# Reading an antibody interface with a SmpA/OmlA domain lipoprotein

The target is a lipoprotein SmpA/OmlA domain-containing protein from Bacteroidota, or possibly one domain of it. The binder is an antibody Fv, made of heavy and light variable domains.

Target: MPCSNRKNILRHLRSLPVVFQLSIVLFSLISCNRKINFEKNKWDETTDPVFPSVYRPQMLEDLTTNHKLIGLSYKELVNFLGSPDYKELNSIVYNIVVDYGSDIDPVYYKKMEFSYSKDSVITSFRIMEWKK

Starting design: VH: QVQLVQSGAEVKKPGSSVKVSCKASGGTFSYYAVSWVRQAPGQGLEYLGYIDDLGIEINYNEKFKGRVTITADKSTSTAYMELSSLRSEDTAVYYCAREDFSFSSSGGGFDVWGQGTMVTVSS VL: DVVMTQSPLSLPVTLGQPASISCRSSQSLVDENGDTSLNWFQQRPGQSPRRLIYKGSNRASGVPDRFSGSGSGTDFTLKISRVEAEDVGVYYCMQFLKNQSTFGQGTKLEIK

Predicted structure:
């Protein structure tokens, strides 16, 4: 169960007896809080190209804590993470979470942005979060 | 299937420059680096460098640094390799090859090669 | 720099017999994802190279199953179970671990 859908699950639970609501919420919270080691195949998994892999939020702590990302060349970064989702003027971006709720446009997103030098070496990264 | 089609053979004088083109036919350079490799007559393969899919990273073999310039034009799906200050030992067949920069399960380096471009440097 | 060393450099083989080509790297070719950064190429006389094996042991599309790759870390082998006349050519291993690819010297396979 993806963590990005937790809010929608809670809205649909209101009609159930309280015992079932608590059990479903607890299971959802355990699943949403799961942290897993980085695996490229799961990081790059996609069933819908509009959405990032559902595993990316779970891998983010391991990726940022246990892997050296600063100092990689662009080729080395792409070999490790796969293709970026897009390029901005002076950075490259991987989407972590995109949540549309019930809208056409996103109501929440989380992104990982990498900055690079003139020699195409990764110099920094940041996690960006936005909520409508 | 994508094919890489290279420009035709060239005969050059020492001290001049050559620019070899490599055009993707039936596809694009999207999500692939383009690498350049040469082969002198009767010799093995020698890596020259690459340009990535976004043009962020251009890497050169140190042996050729300063003489090789690699560029790409995404609007025409064409990569270029220019070698300057030509010498007789630069006589070789020059190949382009695409490189899967993601190292996916079906990918890896140099999955498609161009037909080669013979460059002859003679006085 | 990663140095790739092939042996033998010349390999005469009787038609229908097996052939084995060795490739050794100066450092481990296992990447951060646990994948082997080693490919094998075949170059027939007068042709461009073509990829036979990728990531150490995976046969490329359209390559006959008599070709197989094995090995790990620094020591790799290309095997042809039964050599055919069309297998004449030069075989190269190539590493692509980091910033530059490096080829072995090539192994020239000939029919005796």
């Amino acid at each position: 169960m993806p963590c990005s859908n937790r809010k929608n699950i809670l809205r649909h639970l209101r009609s159930l007896p309280v015992v079932f609501q608590l059990s479903i919420v607890l299971f959802s919270l355990i699943s949403c809080n799961r942290k897993i080691n980085f695996e490229k195949n799961k990081w790059d998994e996609t069933t819908d190209p509009v959405f990032p892999s559902v595993y990316r939020p779970q891998m983010l702590e391991d990726l940022t804590t246990n892997h050296k990302l600063i100092g990689l060349s662009y080729k080395e970064l792409v070999n490790f993470l796969g293709s970026p989702d897009y390029k901005e003027l002076n950075s490259i971006v991987y989407n972590i979470v995109v949540d549309y709720g019930s809208d056409i446009d996103p109501v929440y997103y989380k992104k990982m942005e990498f900055s690079y030098s003139k020699d195409s070496v990764i110099t920094s990264f940041r996690i960006m979060e936005w909520k409508k | 299937q994508v094919q890489l089609v290279q420009s035709g053979a060239e005969v050059k004088k020492p001290g001049s420059s050559v620019k070899v083109s490599c055009k993707a036919s039936g596809g694009t350079f999207s999500y692939y680096a383009v690498s350049w490799v040469r082969q002198a007559p009767g010799q093995g393969l020698e890596y020259l460098g690459y340009i990535d899919d976004l043009g962020i990273e251009i890497n050169y073999n140190e042996k050729f640094k300063g003489r090789v310039t690699i560029t790409a034009d995404k609007s025409t799906s064409t990569a270029y390799m220019e070698l300057s200050s030509l010498r007789s030992e630069d006589t070789a067949v020059y190949y382009c090859a695409r490189e899967d920069f993601s190292f996916s399960s079906s990918g890896g380096g140099f999955d498609v090669w161009g037909q080669g471009t013979m460059v002859t440097v003679s006085s | 720099d990663v140095v790739m060393t092939q042996s033998p450099l010349s390999l005469p083989v009787t038609l229908g017999q097996p052939a084995s080509i060795s490739c050794r790297s100066s450092q481990s070719l296992v990447d951060e994802n646990g994948d082997t950064s080693l490919n094998w190429f075949q170059q027939r006389p007068g042709q461009s190279p073509r990829r036979l094996i990728y990531k150490g042991s995976n046969r490329a599309s359209g390559v006959p199953d008599r070709f197989s790759g094995s090995g790990s870390g620094t020591d790799f082998t290309l095997k042809i179970s039964r050599v055919e006349a069309e297998d004449v050519g030069v075989y190269y291993c190539m590493q692509f671990l980091k910033n530059q690819s490096t080829f072995g010297q090539g192994t020239k396979l000939e029919i005796k």

The target site centres on a helix running from Tyr74 to Phe80, which offers aromatic surface, the nonpolar Val78 and the charged Lys75. Around it lie Lys40, the loop residues Leu72 and Ser83, and the strand residues Lys87, Ile92, Tyr116 and Ser120.

Binder residues are labelled heavy or light, and numbering is sequential along each chain. All structures and binding effects here, however plausible, are computed rather than measured.

## 1. Heavy Y50W, light E32L and light N99T

Together, these replacements likely favor complex formation relative to the starting design. In CDR-L1, light Glu32 rests against target Phe80, while leucine reaches Leu72 as well, plausibly a better match for a nonpolar patch. Light Thr99 in CDR-L3 meets target Lys75, where asparagine only grazes Glu76. Heavy position 50 in CDR-H2 lies against Lys75 with either ring.

Heavy Ile56 gains target Ile92, although CDR-H2 loses hydrogen bonds and some packing with Tyr74. No replacement can be credited alone, and all three pass into the current lead.

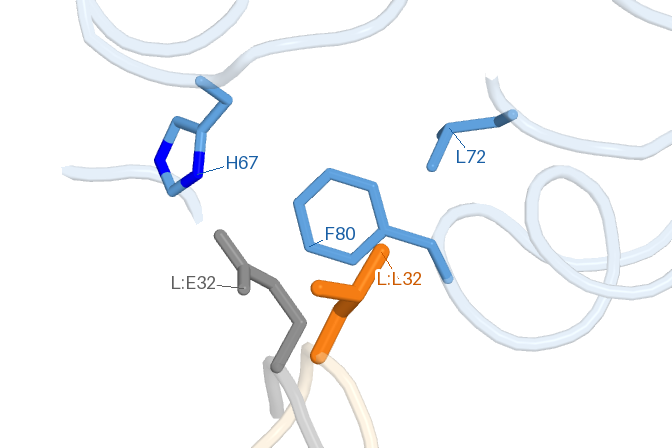
Light E32L, with the old side chain gray, the new one orange, and target His67, Leu72 and Phe80 blue. Only one of the repeated predictions is pictured each time, with dashes for its possible hydrogen bonds; the text follows the consensus of the predictions, so the two can differ.

## 2. Heavy S102D, heavy S106G and light L32E

This variant is one to drop, as it is predicted to bind far worse. No reliable bound arrangement emerges, so any explanation rests on the lead's contacts. Glutamate at light 32 returns a charge to the patch formed by target Leu72 and Phe80, which may be costly. In CDR-H3, heavy Ser102 only brushes target Ser83 and heavy Ser106 has no lasting contact, but replacing them could alter the loop's shape.

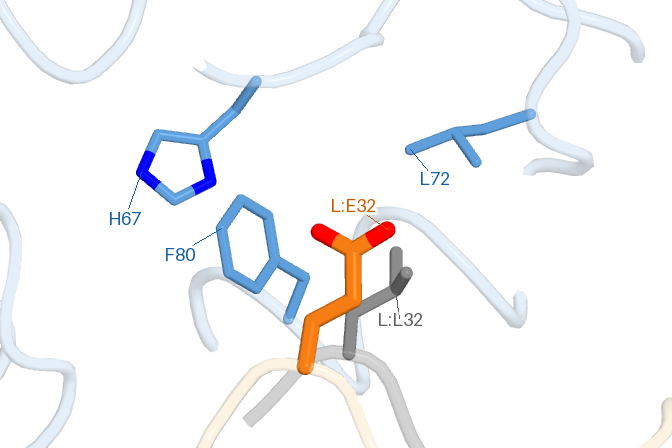
Light L32E beside target His67, Leu72 and Phe80.

## 3. Heavy L54A, heavy G109Y and light S101T

With this variant, interaction with the target is expected to be strongly disfavored, and the complex cannot be placed with confidence. Heavy Leu54 in CDR-H2 lies against target Lys87 and makes a backbone hydrogen bond to it. Alanine could keep that bond but offers less packing surface. Heavy Gly109 has no steady contact and light Ser101 only skims target Lys75, so contacts say little about their share.

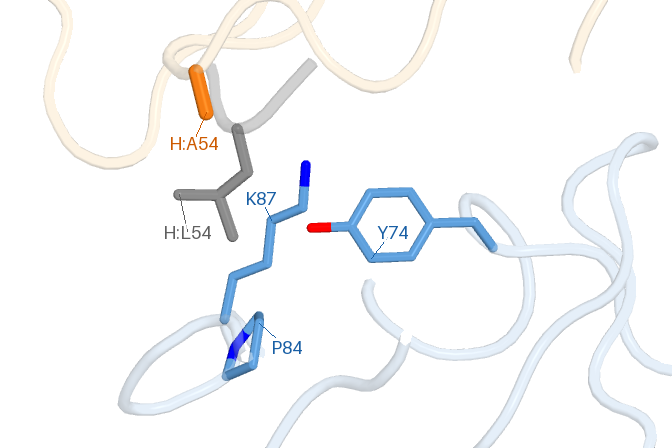
Heavy L54A, laid onto the lead's pose, with target Tyr74, Pro84 and Lys87.

## 4. Heavy W50M, heavy F101W and light T99R

These replacements within the binding loops strongly disfavor predicted binding, leaving no dependable model of the complex. In the lead, heavy Phe101 of CDR-H3 covers target Val78 and makes a backbone hydrogen bond to Ser83; tryptophan may be too bulky there. Heavy Trp50 and light Thr99 both touch target Lys75, so the variant also removes a ring beside that lysine and adds a potentially repulsive positive charge.

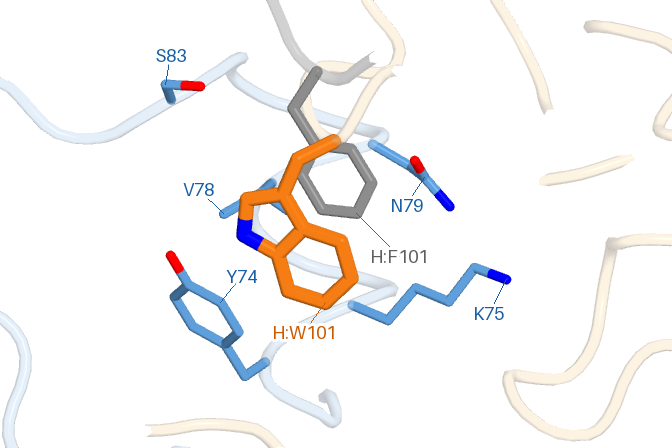
Heavy F101W, laid onto the lead's pose, with target Tyr74, Lys75, Val78, Asn79 and Ser83.

## 5. Heavy Y31I and light L32V

Predicted affinity is greatly diminished versus the current lead, and the binding geometry is uncertain. Heavy Tyr31 in CDR-H1 leans on target Ser83, while light Leu32 spans Leu72 and Phe80. Valine remains nonpolar but may be too short to span them, although the heavy replacement could equally be responsible.

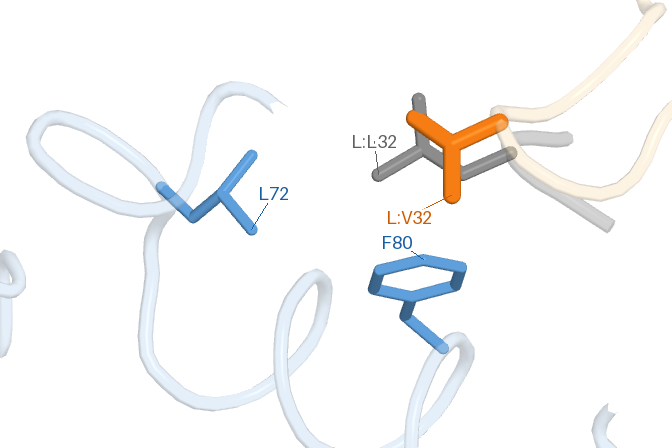
Light L32V beside target Leu72 and Phe80.

## 6. Heavy A33D, heavy L54N and light S101D

This combination likely disfavors complex formation by a wide margin, and it yields no trustworthy structure. Asparagine puts a polar amide where heavy Leu54 packs against target Lys87. Heavy Ala33 has no regular target contact and light Ser101 has very little. Aspartates there might pay a penalty for partial burial, even with target Lys75 near light 101.

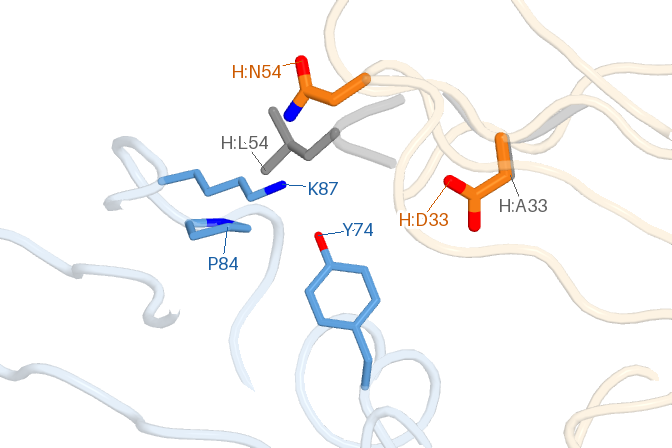
Heavy L54N and A33D, laid onto the lead's pose, with target Tyr74, Pro84 and Lys87.

## 7. Heavy G55K and light L97H

This variant brings no real gain or loss in predicted binding. Heavy position 55 grazes target Lys87 before and after, while light position 97 trades a faint contact with Asn79 for one with Glu76. Light Thr99 loses its packing against target Lys75. Both replaced positions appear peripheral, and the lead is unchanged.

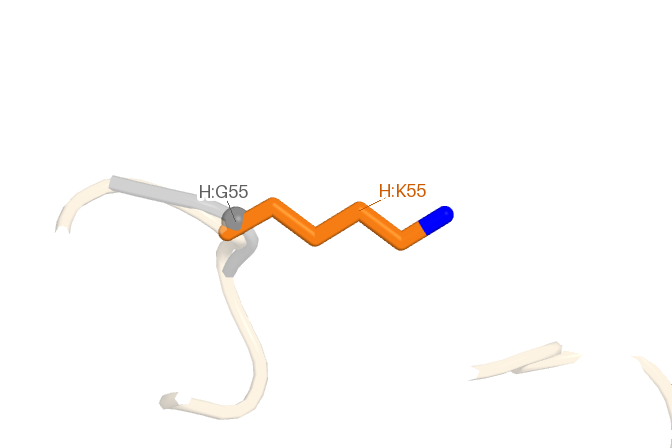
Heavy G55K, with no target residue close enough to be drawn.

## 8. Light L32F and light K98D

Under this variant, the modelled interaction is strongly disfavored, with no settled binding mode. Light Lys98 in CDR-L3 makes a backbone hydrogen bond to target Lys75. That bond needs no particular side chain, but reversing the charge could disturb the loop that presents it. At light 32, a rigid ring may fit target Leu72 and Phe80 less well than leucine does.

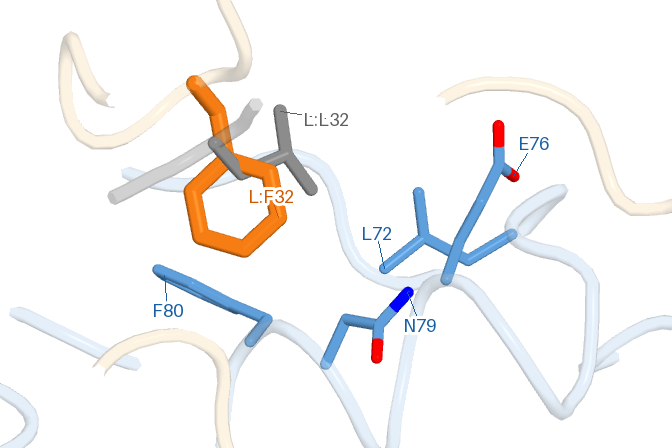
Light L32F, laid onto the lead's pose, with target Leu72, Glu76, Asn79 and Phe80.

## 9. Heavy S102F, heavy F103P and light L32F

These changes in CDR-H3 and CDR-L1 weigh heavily against predicted binding, and no convincing complex results. Heavy Phe103 contacts target Asp44 in the lead. Proline removes that aromatic ring and constrains the backbone, while heavy 102 gains bulk near target Ser83. Light L32F again accompanies a large loss, but its own effect is not isolated.

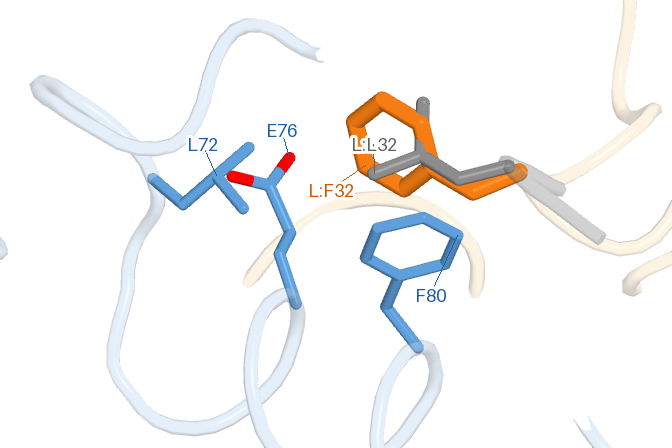
Light L32F beside target Leu72, Glu76 and Phe80.

## 10. Heavy Y31N, heavy W50Y and heavy F103M

Predicted affinity improves over the current lead. Heavy Asn31 hydrogen-bonds to target Ser83, where tyrosine simply packs. Heavy Met103 keeps the contact with target Asp44 and extends to Lys40, Leu81 and Gly82, perhaps because a flexible chain can follow that surface. Heavy Tyr50 still meets target Lys75, while heavy Ile56 loses Ile92. All three replacements carry forward into the new lead.

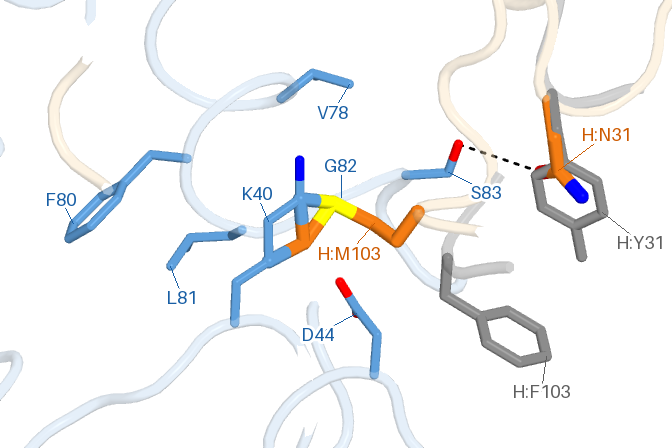
Heavy F103M and Y31N with target Lys40, Asp44, Val78, Phe80, Leu81, Gly82 and Ser83.

## 11. Heavy S102Y, light L32W and light F96W

These replacements likely disfavor complex formation. Where heavy Ser102 hardly reaches the target, tyrosine hydrogen-bonds to Tyr74, makes a backbone bond to Lys40, and covers Val78 and Gly82 through Pro84. Light Trp32 adds target Lys68 to Leu72 and Phe80, light 96 stays marginal, and CDR-H3 gains contacts with Asn79.

However, light Asn33 loses its packing and hydrogen bond with target Phe80, and heavy Leu54 no longer packs against Lys87. The larger rings may displace interactions worth more than those they add, and the lead stands.

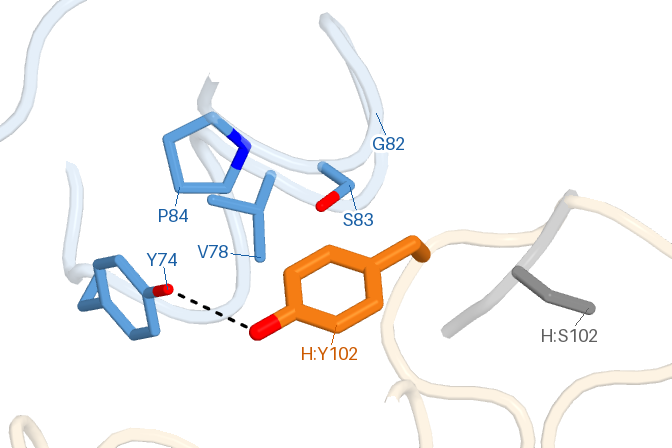
Heavy S102Y, with the old binder laid onto the new pose, near target Tyr74, Val78, Gly82, Ser83 and Pro84.

## 12. Heavy N31S, heavy Y50W and light K98Y

This variant is set aside, with far weaker predicted binding. Heavy Ser31 loses the hydrogen bond to target Ser83, and heavy 50 shifts from Lys75 to Tyr74. Light Tyr98 gives up the backbone bond to target Lys75 and only grazes it and Glu76.

Heavy Ile56 loses its bond to target Ser120, and heavy Glu57 trades its bond to the Lys75 backbone for one to Ser120. New bonds from light Phe96 and light Ser101 to Lys75 apparently do not compensate. Since heavy Trp50 belongs to an earlier lead, its companions or its context may explain the loss.

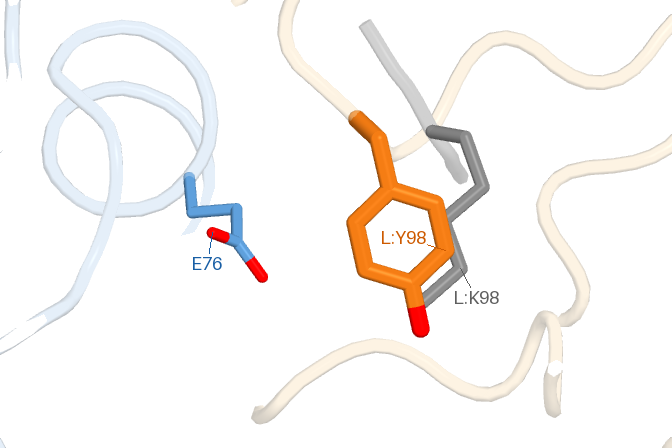
Light K98Y beside target Glu76.

## 13. Heavy Y50E, heavy E57Y and heavy F101L

Here, interaction with the target is expected to be much less favorable, and no bound structure is well supported. Heavy Glu57 touches target Tyr74 and Ser120 and bonds to the Lys75 backbone, an arrangement tyrosine may be unable to copy. The other replacements remove rings from target Lys75 and Val78. Offering that lysine a glutamate does not rescue the combination.

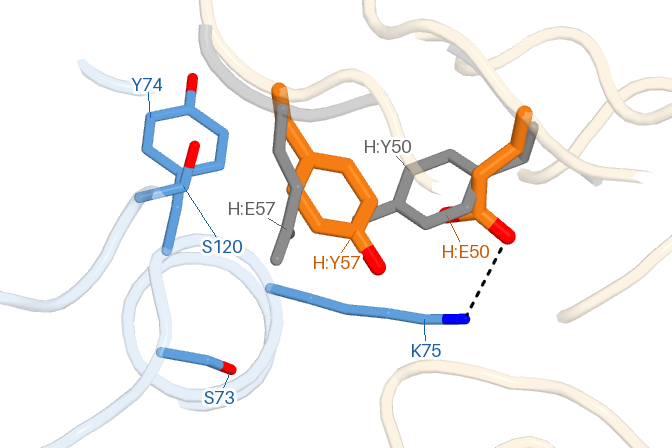
Heavy E57Y and Y50E with target Ser73, Tyr74, Lys75 and Ser120.

## 14. Heavy E57D and heavy M103F

This pair within the binding region favors predicted binding. The shorter heavy Asp57 still packs against target Tyr74 and Ser120, but hydrogen-bonds to Ser120 in place of the Lys75 backbone. Heavy Phe103 gives up methionine's broad contacts and only brushes target Asn79.

Meanwhile, heavy Asp52 gains a hydrogen bond to target Tyr74, and heavy Ser102 gains a backbone bond to Lys40 and packing against Gly82. The benefit may come from better seating of both loops. This variant becomes the current lead.

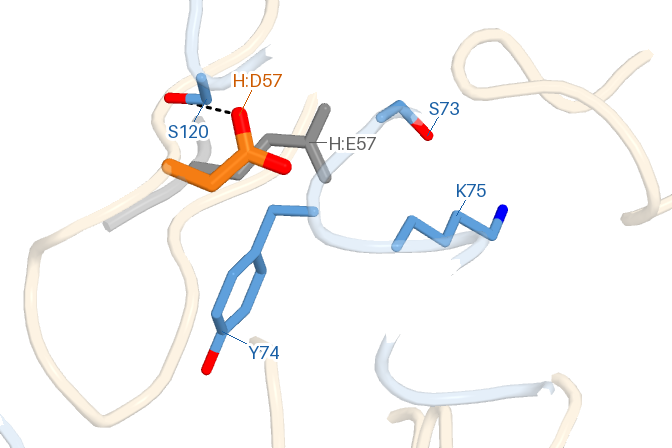
Heavy E57D with target Ser73, Tyr74, Lys75 and Ser120.

## 15. Heavy L54D, heavy D57E and heavy S104G

Predicted affinity falls far below the current lead's, and the complex has no reliable geometry. Aspartate at heavy 54 removes nonpolar packing against target Lys87 and adds charge to an already acidic loop. Lengthening heavy 57 may disturb its bond to target Ser120. Heavy Ser104 has no persistent contact, though glycine could loosen CDR-H3.

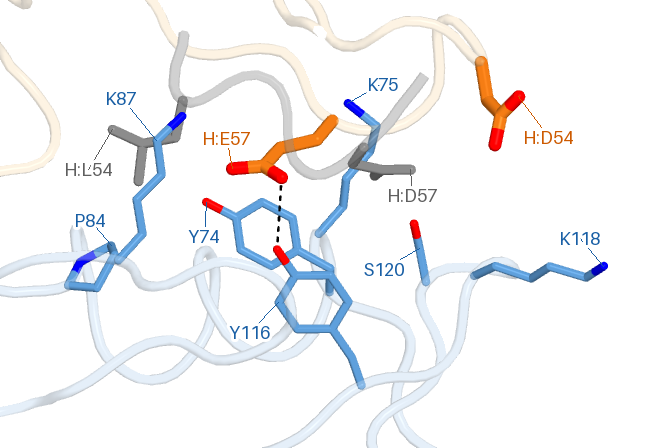
Heavy D57E and L54D with target Tyr74, Lys75, Pro84, Lys87, Tyr116, Lys118 and Ser120.

## What this target wants from a binder

Variant 14 is the best overall. It is predicted to bind far better than the start, with moderate confidence in its interface. It carries heavy Y31N and E57D and light E32L and N99T, while heavy 50 and 103 have returned to their starting residues.

Final design: VH: QVQLVQSGAEVKKPGSSVKVSCKASGGTFSNYAVSWVRQAPGQGLEYLGYIDDLGIDINYNEKFKGRVTITADKSTSTAYMELSSLRSEDTAVYYCAREDFSFSSSGGGFDVWGQGTMVTVSS VL: DVVMTQSPLSLPVTLGQPASISCRSSQSLVDLNGDTSLNWFQQRPGQSPRRLIYKGSNRASGVPDRFSGSGSGTDFTLKISRVEAEDVGVYYCMQFLKTQSTFGQGTKLEIK

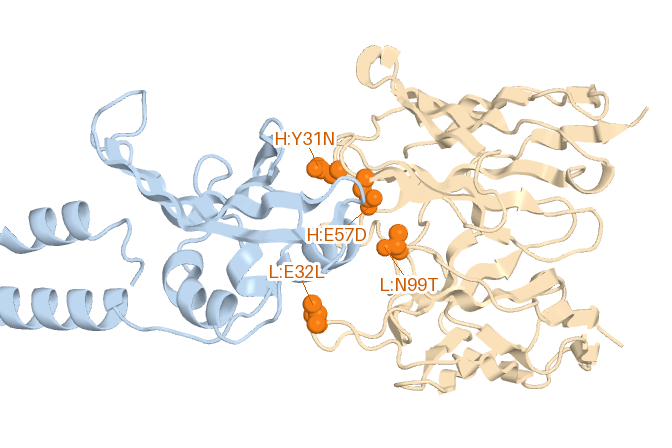
The final complex, with the target pale blue, the binder pale orange, and side chains that differ from the start as orange spheres.

The predictions favor a binder that surrounds the target helix. Heavy Phe101 lays an aromatic ring against Tyr74, Lys75 and Val78. Target Lys75 also takes a salt bridge from heavy Glu99, a hydrogen bond from light Ser101, and backbone bonds from light Phe96 and Lys98. Further along, a medium-sized nonpolar residue, light Leu32, suits target Leu72 and Phe80, while the polar light Asp31 and Asn33 bond to Asn79.

Against the target strands, the predictions favor aliphatic side chains at heavy 54 and 56 near Lys87, and a short acid at heavy 57 near Ser120. Every lead keeps an aromatic residue at heavy 50, and the best has asparagine at heavy 31.

They disfavor combinations that charge or resize light 32, make heavy 54 small or polar, replace heavy Phe101 or light Lys98, or enlarge heavy Ser102. Because every variant changes several residues, these preferences are inferences about combinations, and a new contact should always be weighed against those it displaces.